Researcher: Which surface does the binder cover? The target is a ZP domain-containing protein from Siluriformes, possibly just one domain of it, and the binder is a helical minibinder of 80 residues.

Target: MPTAIEGIGGVISRYLSTEGSYQITMIPYTDATFQFPLFGNVTLEVNHQMYIAVQVDQFDSTQIGLVLDSCWATPVKQTDYSVRWDLISNECPNPNDGTVAVLQNGVSTTSYFSFRMFTFTSFSTKIYLHCQVHLCLLEKGNCAQPCPGELSRRRRAVDFYDSAAITMEF

Starting binder: MREELEEKAEELVELVRQGEFERAFRKMRYFLRRMNKRELREFLSITREYMWENRDEFNEEQARALFRLFLMVLQAIQNQ

This is the structural model for those sequences.
């Protein structure tokens, strides 16, 4: 049975000064081209592969990276709800969900991941997707920690970063 | 011109060392409004170099303020 989704992307703003700000957005897509964002009420089947872009637009992508620290879903709009499913932990895919792929993380102002759509049994058909992220100063290509099985490259430049949390509803 | 921009960067960093973060942000905005595209690009290079070369001298709060100042320069360049 198809599940109706209200595709509402997440947006947060952060101030740099009394007049300056930048925005981080989270936008869902139906395929890996990242060309056609989901808007409004969209009917998707359970098990559809969802593609998520999290980005900051106001900065030079060669200078600033955006890192997905963690991403998780909850059945209600509450970031710390006790019922949750982790998708990304410690900048890496949750090993207990083989459908999660981190497609790009910490190498530019946009990070991408994908996962197979699901619902929480005994809750509504809605899920709420949350991400904790940070911006970092790119030095030599990548701010994200290597995941298990990847070559260890370097310590991240942790001294210069800025953190944020963003939520969207499916 | 570079010497003058370095003096501006040092002034901002001193405010950050003193914990005067909001003053540093306001002064940065004042400086950036008065810079042309060439000056902004030079100032970006100066601020990045200073942050990197002196990174061990700052605590976490100071480092975050410096990063925010750096983001302000990037945004000013983008808006040109």
């Amino acid at each position: 049975m198809p599940t109706a989704i209200e595709g509402i992307g997440g947006v947060i703003s952060r101030y740099l000064s009394t007049e300056g700000s930048y925005q981080i957005t989270m936008i869902p897509y139906t395929d890996a081209t990242f060309q056609f964002p989901l808007f409004g009420n969209v009917t998707l089947e359970v098990n559809h592969q969802m593609y998520i872009a999290v980005q900051v637009d106001q900065f030079d992508s060669t200078q600033i990276g955006l890192v997905l620290d963690s991403c998780w879903a909850t059945p209600v709009k509450q970031t710390d709800y006790s019922v949750r499913w982790d998708l990304i932990s410690n900048e890496c895919p949750n090993p207990n969900d083989g459908t999660v792929a981190v497609l790009q993380n910490g190498v530019s102002t946009t990070s991408y991941f994908s996962f197979r759509m699901f619902t929480f049994t005994s809750f509504s058909t809605k899920i709420y997707l949350h991400c904790q992220v940070h911006l970092c100063l790119l030095e030599k290509g990548n701010c994200a920690q290597p995941c298990p099985g990847e070559l260890s490259r370097r310590r991240r430049a942790v001294d210069f970063y800025d953190s944020a949390a963003i939520t969207m509803e499916f | 011109m570079r010497e003058e921009l370095e003096e501006k960067a040092e002034e901002l960093v001193e405010l950050v060392r003193q914990g005067e973060f909001e003053r540093a942000f306001r002064k940065m905005r004042y400086f950036l409004r008065r810079m042309n595209k060439r000056e902004l690009r030079e100032f970006l290079s100066i601020t990045r170099e200073y942050m990197w070369e002196n990174r061990d001298e700052f605590n976490e709060e100071q480092a975050r303020a410096l990063f925010r100042l750096f983001l302000m320069v990037l945004q000013a360049i983008q808006n040109q």

Modeller: It covers target strands and loops bearing hydrophobic Leu16, Phe59, Ile64, Leu137 and Phe160, alongside acidic Glu19, Glu139 and Asp159. All structures and outcomes here are computed predictions, not measurements.

Researcher: Mutations are always in the binder, and the residues they touch are the target's. Take p.Arg29His, p.Arg48Met, p.Leu71Phe and p.Leu74Ile together. Arg29 pairs with Glu19, Arg48 hydrogen-bonds to Gln63 and the Leu138 backbone, and both leucines touch Phe59 and Ile64.

Modeller: The mutant ranks far lower than the start, with no reliable placement on the target. No single mutation can be blamed.

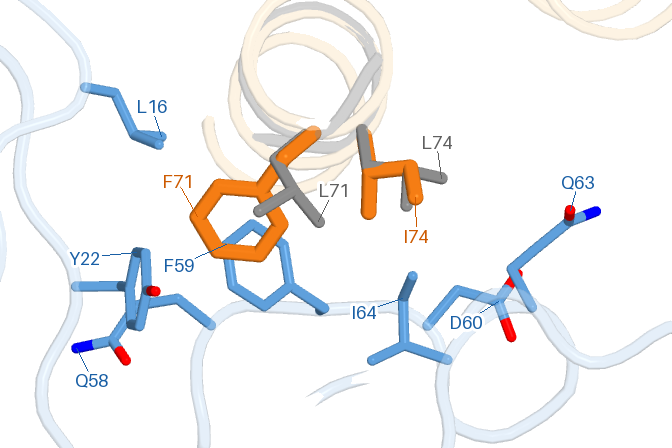
Mutations p.Leu71Phe and p.Leu74Ile overlaid on the earlier pose near Leu16, Phe59 and Ile64, with old side chains gray, new ones orange and target residues blue. Dashes in these pictures mark polar contacts in a single prediction; the text follows the consensus of the predictions, so the two can differ.

Researcher: What about p.Glu60Met with p.Phe70Gln? Glu60 hydrogen-bonds to Tyr161, and Phe70 rests on Leu137.

Modeller: The modelled interface deteriorates sharply, and the pose is uncertain. Polar glutamine may suit Leu137 poorly, though the mutations aren't separated.

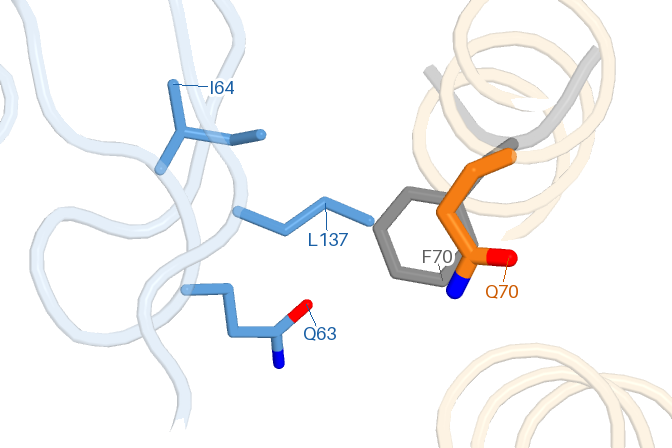
Mutation p.Phe70Gln near Gln63, Ile64 and Leu137.

Researcher: And p.Arg29Gln with p.Leu71Phe? Arg29 has its Glu19 salt bridge, while Leu71 sits against Leu16, Phe59 and Ile64.

Modeller: Predicted binding is much weaker, without a dependable pose. The ring could crowd that hydrophobic cluster, but Arg29's charge goes too.

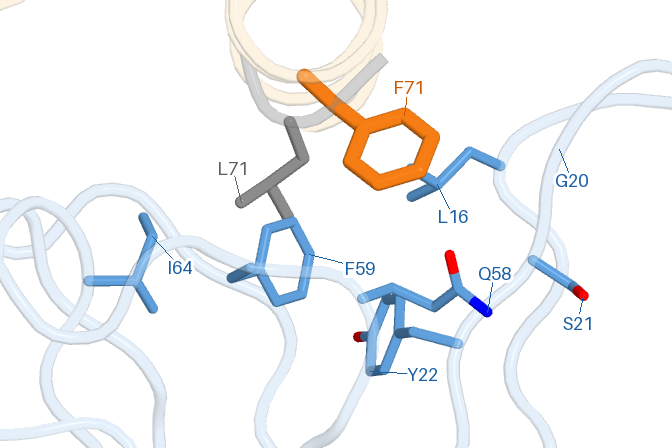
Mutation p.Leu71Phe near Leu16, Phe59 and Ile64.

Researcher: Suppose p.Arg64Lys joins p.Leu71Gly. Arg64 lies against Tyr161, and Leu71 against that cluster.

Modeller: This mutant ranks far lower and finds no convincing fit. Glycine removes the side chain and tends to destabilize helices, making it the likelier cause.

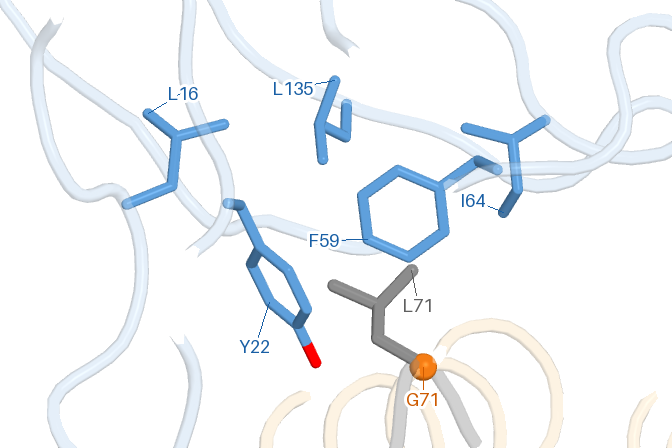
Mutation p.Leu71Gly near Leu16, Phe59 and Ile64.

Researcher: How does p.Leu74Asn fare? Leu74 touches Phe59, Gln63 and Ile64.

Modeller: It ranks about the same, so the start remains the running best. Asparagine keeps Phe59 and hydrogen-bonds to the Asp60 backbone, perhaps offsetting lost packing.

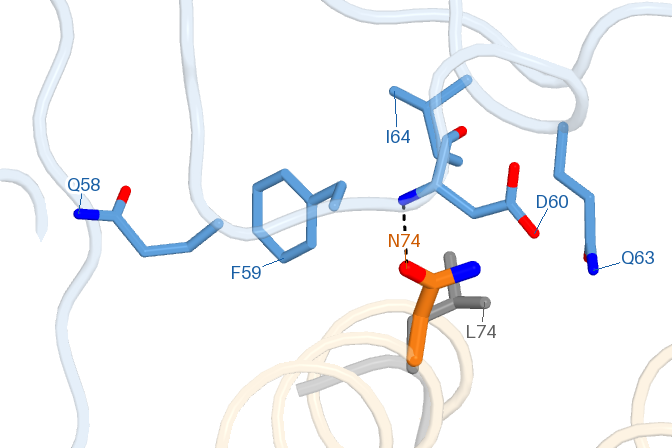
Mutation p.Leu74Asn near Phe59, Asp60 and Ile64.

Researcher: Consider p.Arg48Gly with p.Leu71Ala. Arg48 contacts Gln63, Leu137 and Leu138, and Leu71 the Leu16 cluster.

Modeller: The pair is predicted to impair binding severely, leaving the binder's placement unresolved. Both truncations plausibly remove support.

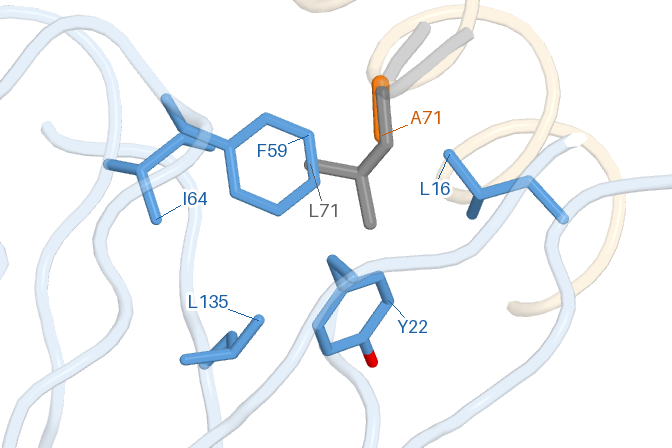
Mutation p.Leu71Ala overlaid on the earlier pose near Leu16, Phe59 and Ile64.

Researcher: What does p.Phe70Tyr do to the ring that lies on Leu137?

Modeller: Predicted binding is essentially unchanged, and the mutation isn't kept. Tyrosine retains Leu137 and hydrogen-bonds to Gln63, while binder Leu74 loses its Gln63 contact. The hydroxyl seems merely tolerated.

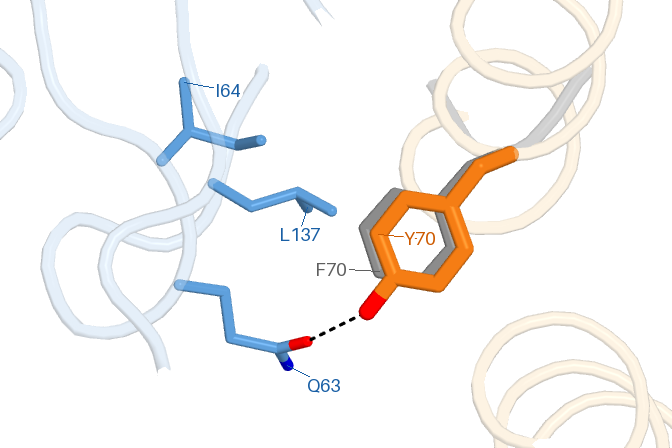
Mutation p.Phe70Tyr near Gln63, Ile64 and Leu137.

Researcher: Now p.Phe25Lys, p.Arg29Lys, p.Trp52Arg and p.Glu60Lys. The old residues respectively graze Leu16, pair with Glu19, touch Glu139 and bond to Tyr161.

Modeller: The ranking holds steady, so the start stays. Lys25 still grazes Leu16, Lys29 keeps the salt bridge and bonds to Thr18, Arg52 touches Glu139, and Lys60 has no lasting contact. These positions appear permissive.

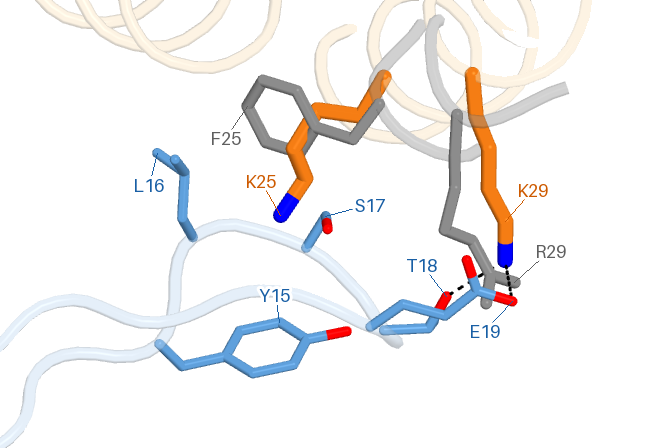
Mutations p.Arg29Lys and p.Phe25Lys near Leu16, Thr18 and Glu19.

Researcher: Take p.Arg29Thr, p.Met51Tyr, p.Phe67Leu and p.Leu71Asp. Arg29 meets Glu19, Met51 meets Phe160, and Leu71 the Leu16 cluster. Phe67 nestles among Ile64, Leu135 to Leu137, and Phe160 to Asp162.

Modeller: The modelled interface deteriorates drastically, with no trustworthy pose. Burying aspartate among hydrophobic residues is probably costly, although the other mutations may contribute.

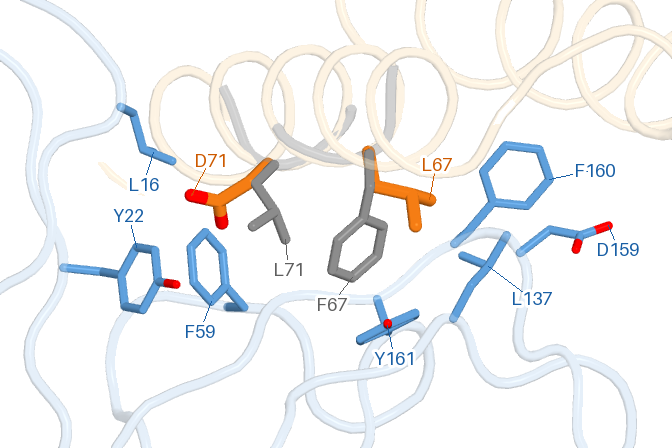
Mutations p.Phe67Leu and p.Leu71Asp overlaid on the earlier pose near Leu16, Phe59, Leu137 and Phe160.

Researcher: And p.Trp52Lys, p.Phe67Trp, p.Met72Leu and p.Leu74Trp? Trp52 touches Glu139, Phe67 fills its pocket, Met72 touches Leu16, and Leu74 lies by Phe59.

Modeller: Together they rank far lower, and no clear binding mode emerges. The new tryptophans may be too bulky, but neither is isolated.

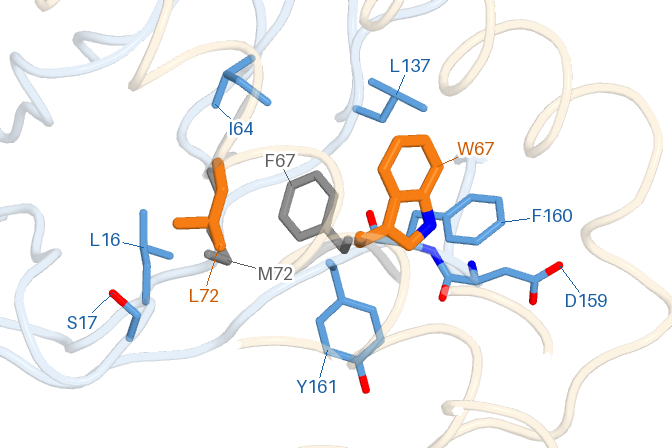
Mutations p.Phe67Trp and p.Met72Leu overlaid on the earlier pose near Leu16, Leu137 and Phe160.

Researcher: What about p.Ala63Lys? Ala63 touches Phe160.

Modeller: The modelled interface improves, and this becomes the running best. Lysine keeps Phe160 and forms a salt bridge with Asp159, while binder Arg64 gains backbone hydrogen bonds to Asp159 and Tyr161. A long, positively charged side chain probably suits adjoining aromatic and acidic residues.

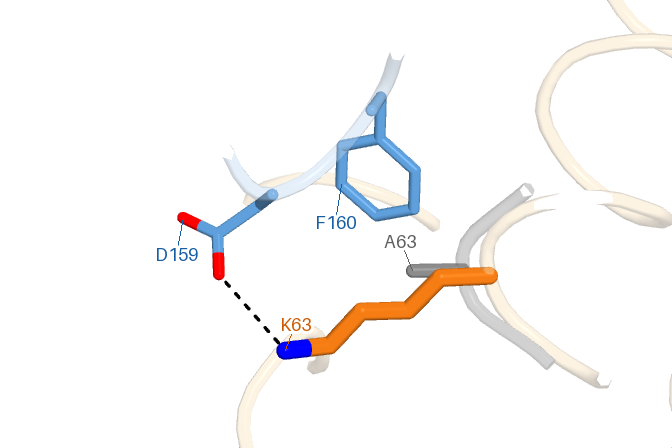
Mutation p.Ala63Lys near Asp159 and Phe160.

Researcher: On that background, take p.Leu74Met with p.Gln75Leu. Leu74 touches Phe59, Gln63 and Ile64, and Gln75 bonds to the Ser21 backbone.

Modeller: Predicted binding is stronger, and both are carried forward. Met74 keeps those neighbours and adds Asp60. Leu75 trades the hydrogen bond for packing against Leu16, Gly20, Ser21, Gln58 and Phe59. Broader nonpolar coverage may explain it, with credit belonging to the pair.

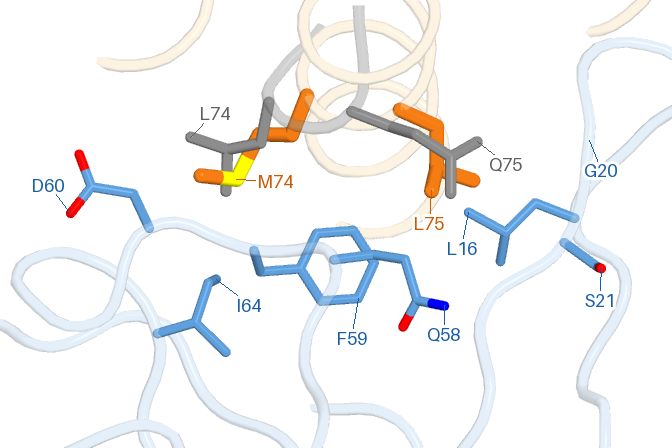
Mutations p.Gln75Leu and p.Leu74Met near Leu16, Ser21, Phe59 and Ile64.

Researcher: How about p.Arg55Tyr with p.Lys63Tyr? Both old residues lie on Phe160 and pair with Asp159.

Modeller: That ranks far below the running best. Both tyrosines touch Val158 instead, and Tyr55 also meets Arg156. Losing the salt bridges and Phe160 packing is the likely cost.

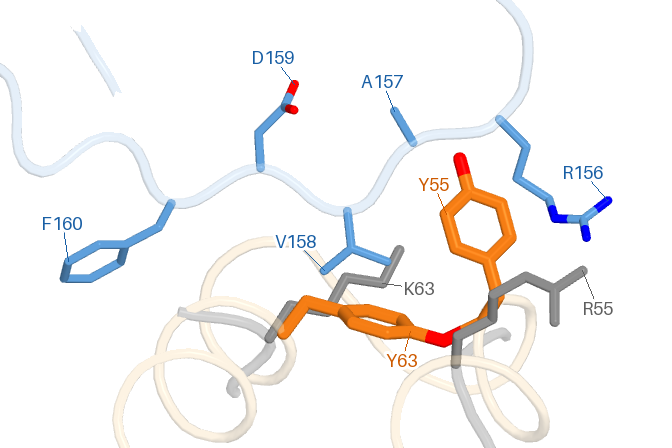
Mutations p.Arg55Tyr and p.Lys63Tyr near Arg156, Val158, Asp159 and Phe160.

Researcher: And p.Phe67Glu alone, in the pocket lined by Ile64, Leu137, Phe160 and Tyr161?

Modeller: It is predicted to impair binding greatly, and the binder has no credible pose. Swapping the ring for a charge presumably removes a hydrophobic anchor.

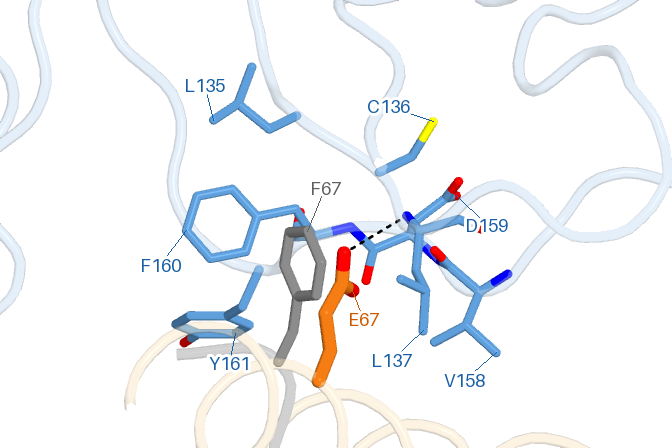
Mutation p.Phe67Glu near Leu137, Phe160 and Tyr161.

Researcher: What of p.Arg64Lys by itself? Arg64 leans on Tyr161.

Modeller: The ranking barely moves, and arginine stays. Lysine leans on Tyr161 too. This suggests glycine at 71 caused the earlier paired loss, though the background differs.

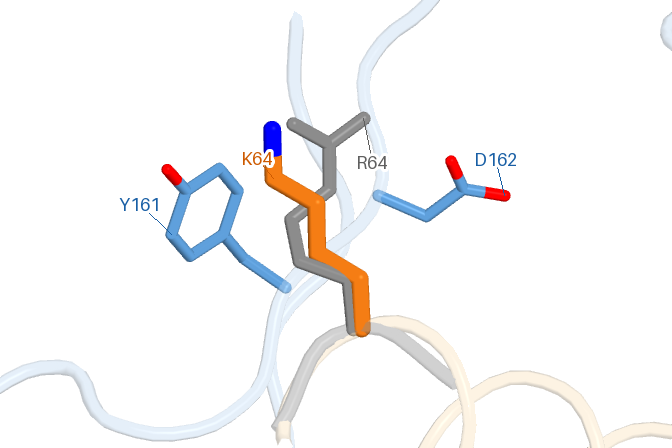
Mutation p.Arg64Lys near Tyr161 and Asp162.

Researcher: Consider p.Lys63Trp with p.Leu75His. Lys63 contacts Asp159 and Phe160, while Leu75 spans the patch from Leu16 to Phe59.

Modeller: Predicted binding is weaker. Trp63 touches Leu137 and Asp159 but lacks the salt bridge and Phe160 contact. His75 keeps Leu16 and Gln58 and bonds to the Ser21 backbone, but leaves Gly20 and Phe59. Either loss could matter.

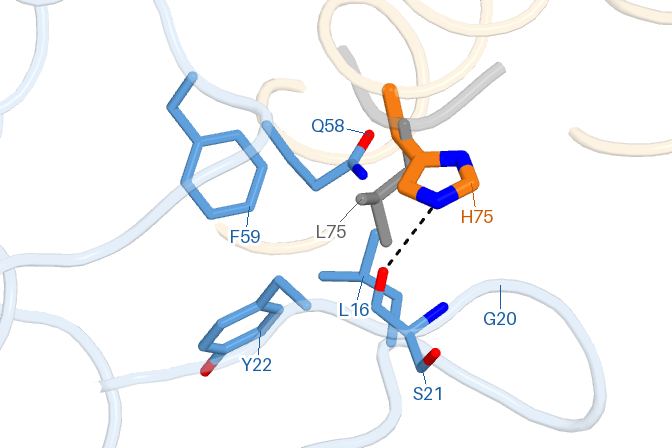
Mutation p.Leu75His near Leu16, Ser21, Gln58 and Phe59.

Researcher: And p.Leu75Phe, where leucine touches Leu16, Gly20, Ser21, Gln58 and Phe59?

Modeller: The modelled interface deteriorates markedly. The ring reaches Glu19 and Tyr22 but leaves Gln58, while binder Met72 loses Leu16 and binder Arg33 loses its Glu19 salt bridge. Its bulk may displace neighbouring contacts.

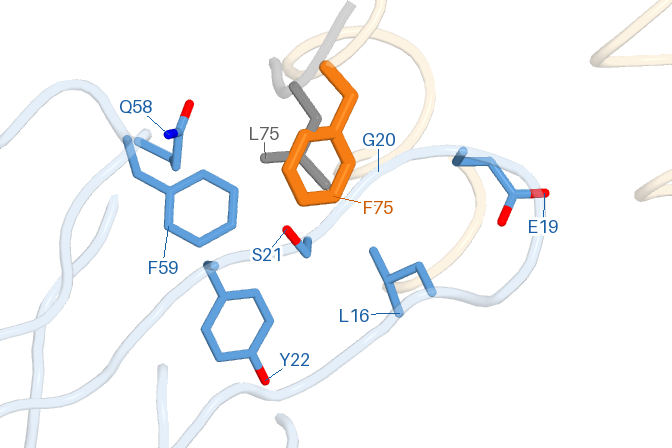
Mutation p.Leu75Phe near Leu16, Glu19, Tyr22 and Phe59.

Researcher: What about p.Arg29Asp, p.Trp52Leu, p.Glu60His and p.Gln78Ser? Here Arg29 touches Thr18 and Glu19, Trp52 touches Glu139, Glu60 brushes Tyr161, and Gln78 brushes Gln58.

Modeller: This mutant ranks higher and becomes the running best. Asp29 hydrogen-bonds to Ser17, Leu52 covers Leu137 and Glu139, Ser78 settles against Gln58, and His60 makes no persistent contact. Binder Arg55 pairs with Glu139 in place of Arg48. The contacts don't single out a cause.

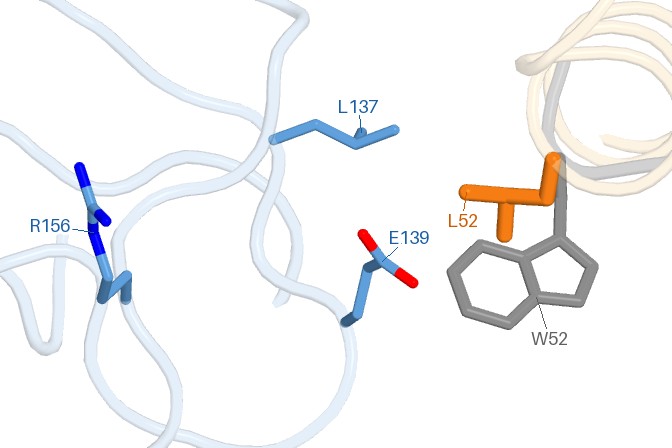
Mutation p.Trp52Leu near Leu137, Glu139 and Arg156.

Researcher: Which design is best overall?

Modeller: That one, carrying p.Arg29Asp, p.Trp52Leu, p.Glu60His, p.Ala63Lys, p.Leu74Met, p.Gln75Leu and p.Gln78Ser. It ranks far higher than the start, with a confidently predicted interface.

Final binder: MREELEEKAEELVELVRQGEFERAFRKMDYFLRRMNKRELREFLSITREYMLENRDEFNHEQKRALFRLFLMVMLAISNQ

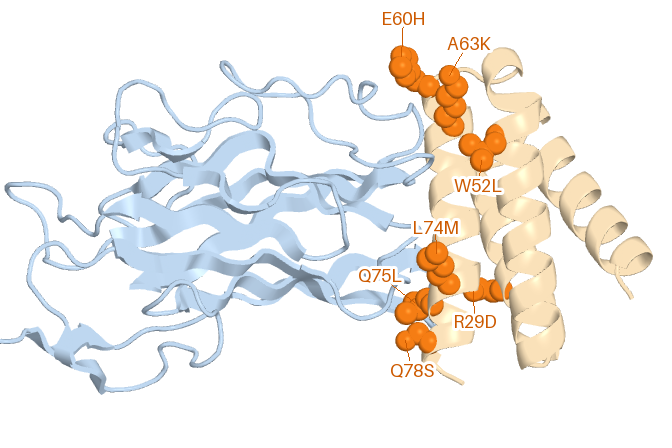
The final complex, with the target pale blue, the binder pale orange and side chains differing from the start as orange spheres.

Researcher: So what does this target want from a binder?

Modeller: The predictions favor a hydrophobic face on the binder's fourth helix. Phe67 fills the pocket by target Leu137 and Phe160, position 70 offers Leu137 an aromatic ring, and Leu71, Met74 and Leu75 cover the patch around target Leu16, Phe59 and Ile64. At the edges, they favor binder Lys63 and Arg55 facing target Asp159 and Glu139, with binder Arg48 bonding to target Gln63. Binder positions 29, 52, 60 and 64 allow some variation.

They disfavor a negative charge at 67, phenylalanine at 75 and, on evidence from combined mutations, aromatic rings at 63. Every mutant replacing Leu71 ranks far lower, always alongside other mutations, so keeping that leucine is the cautious choice.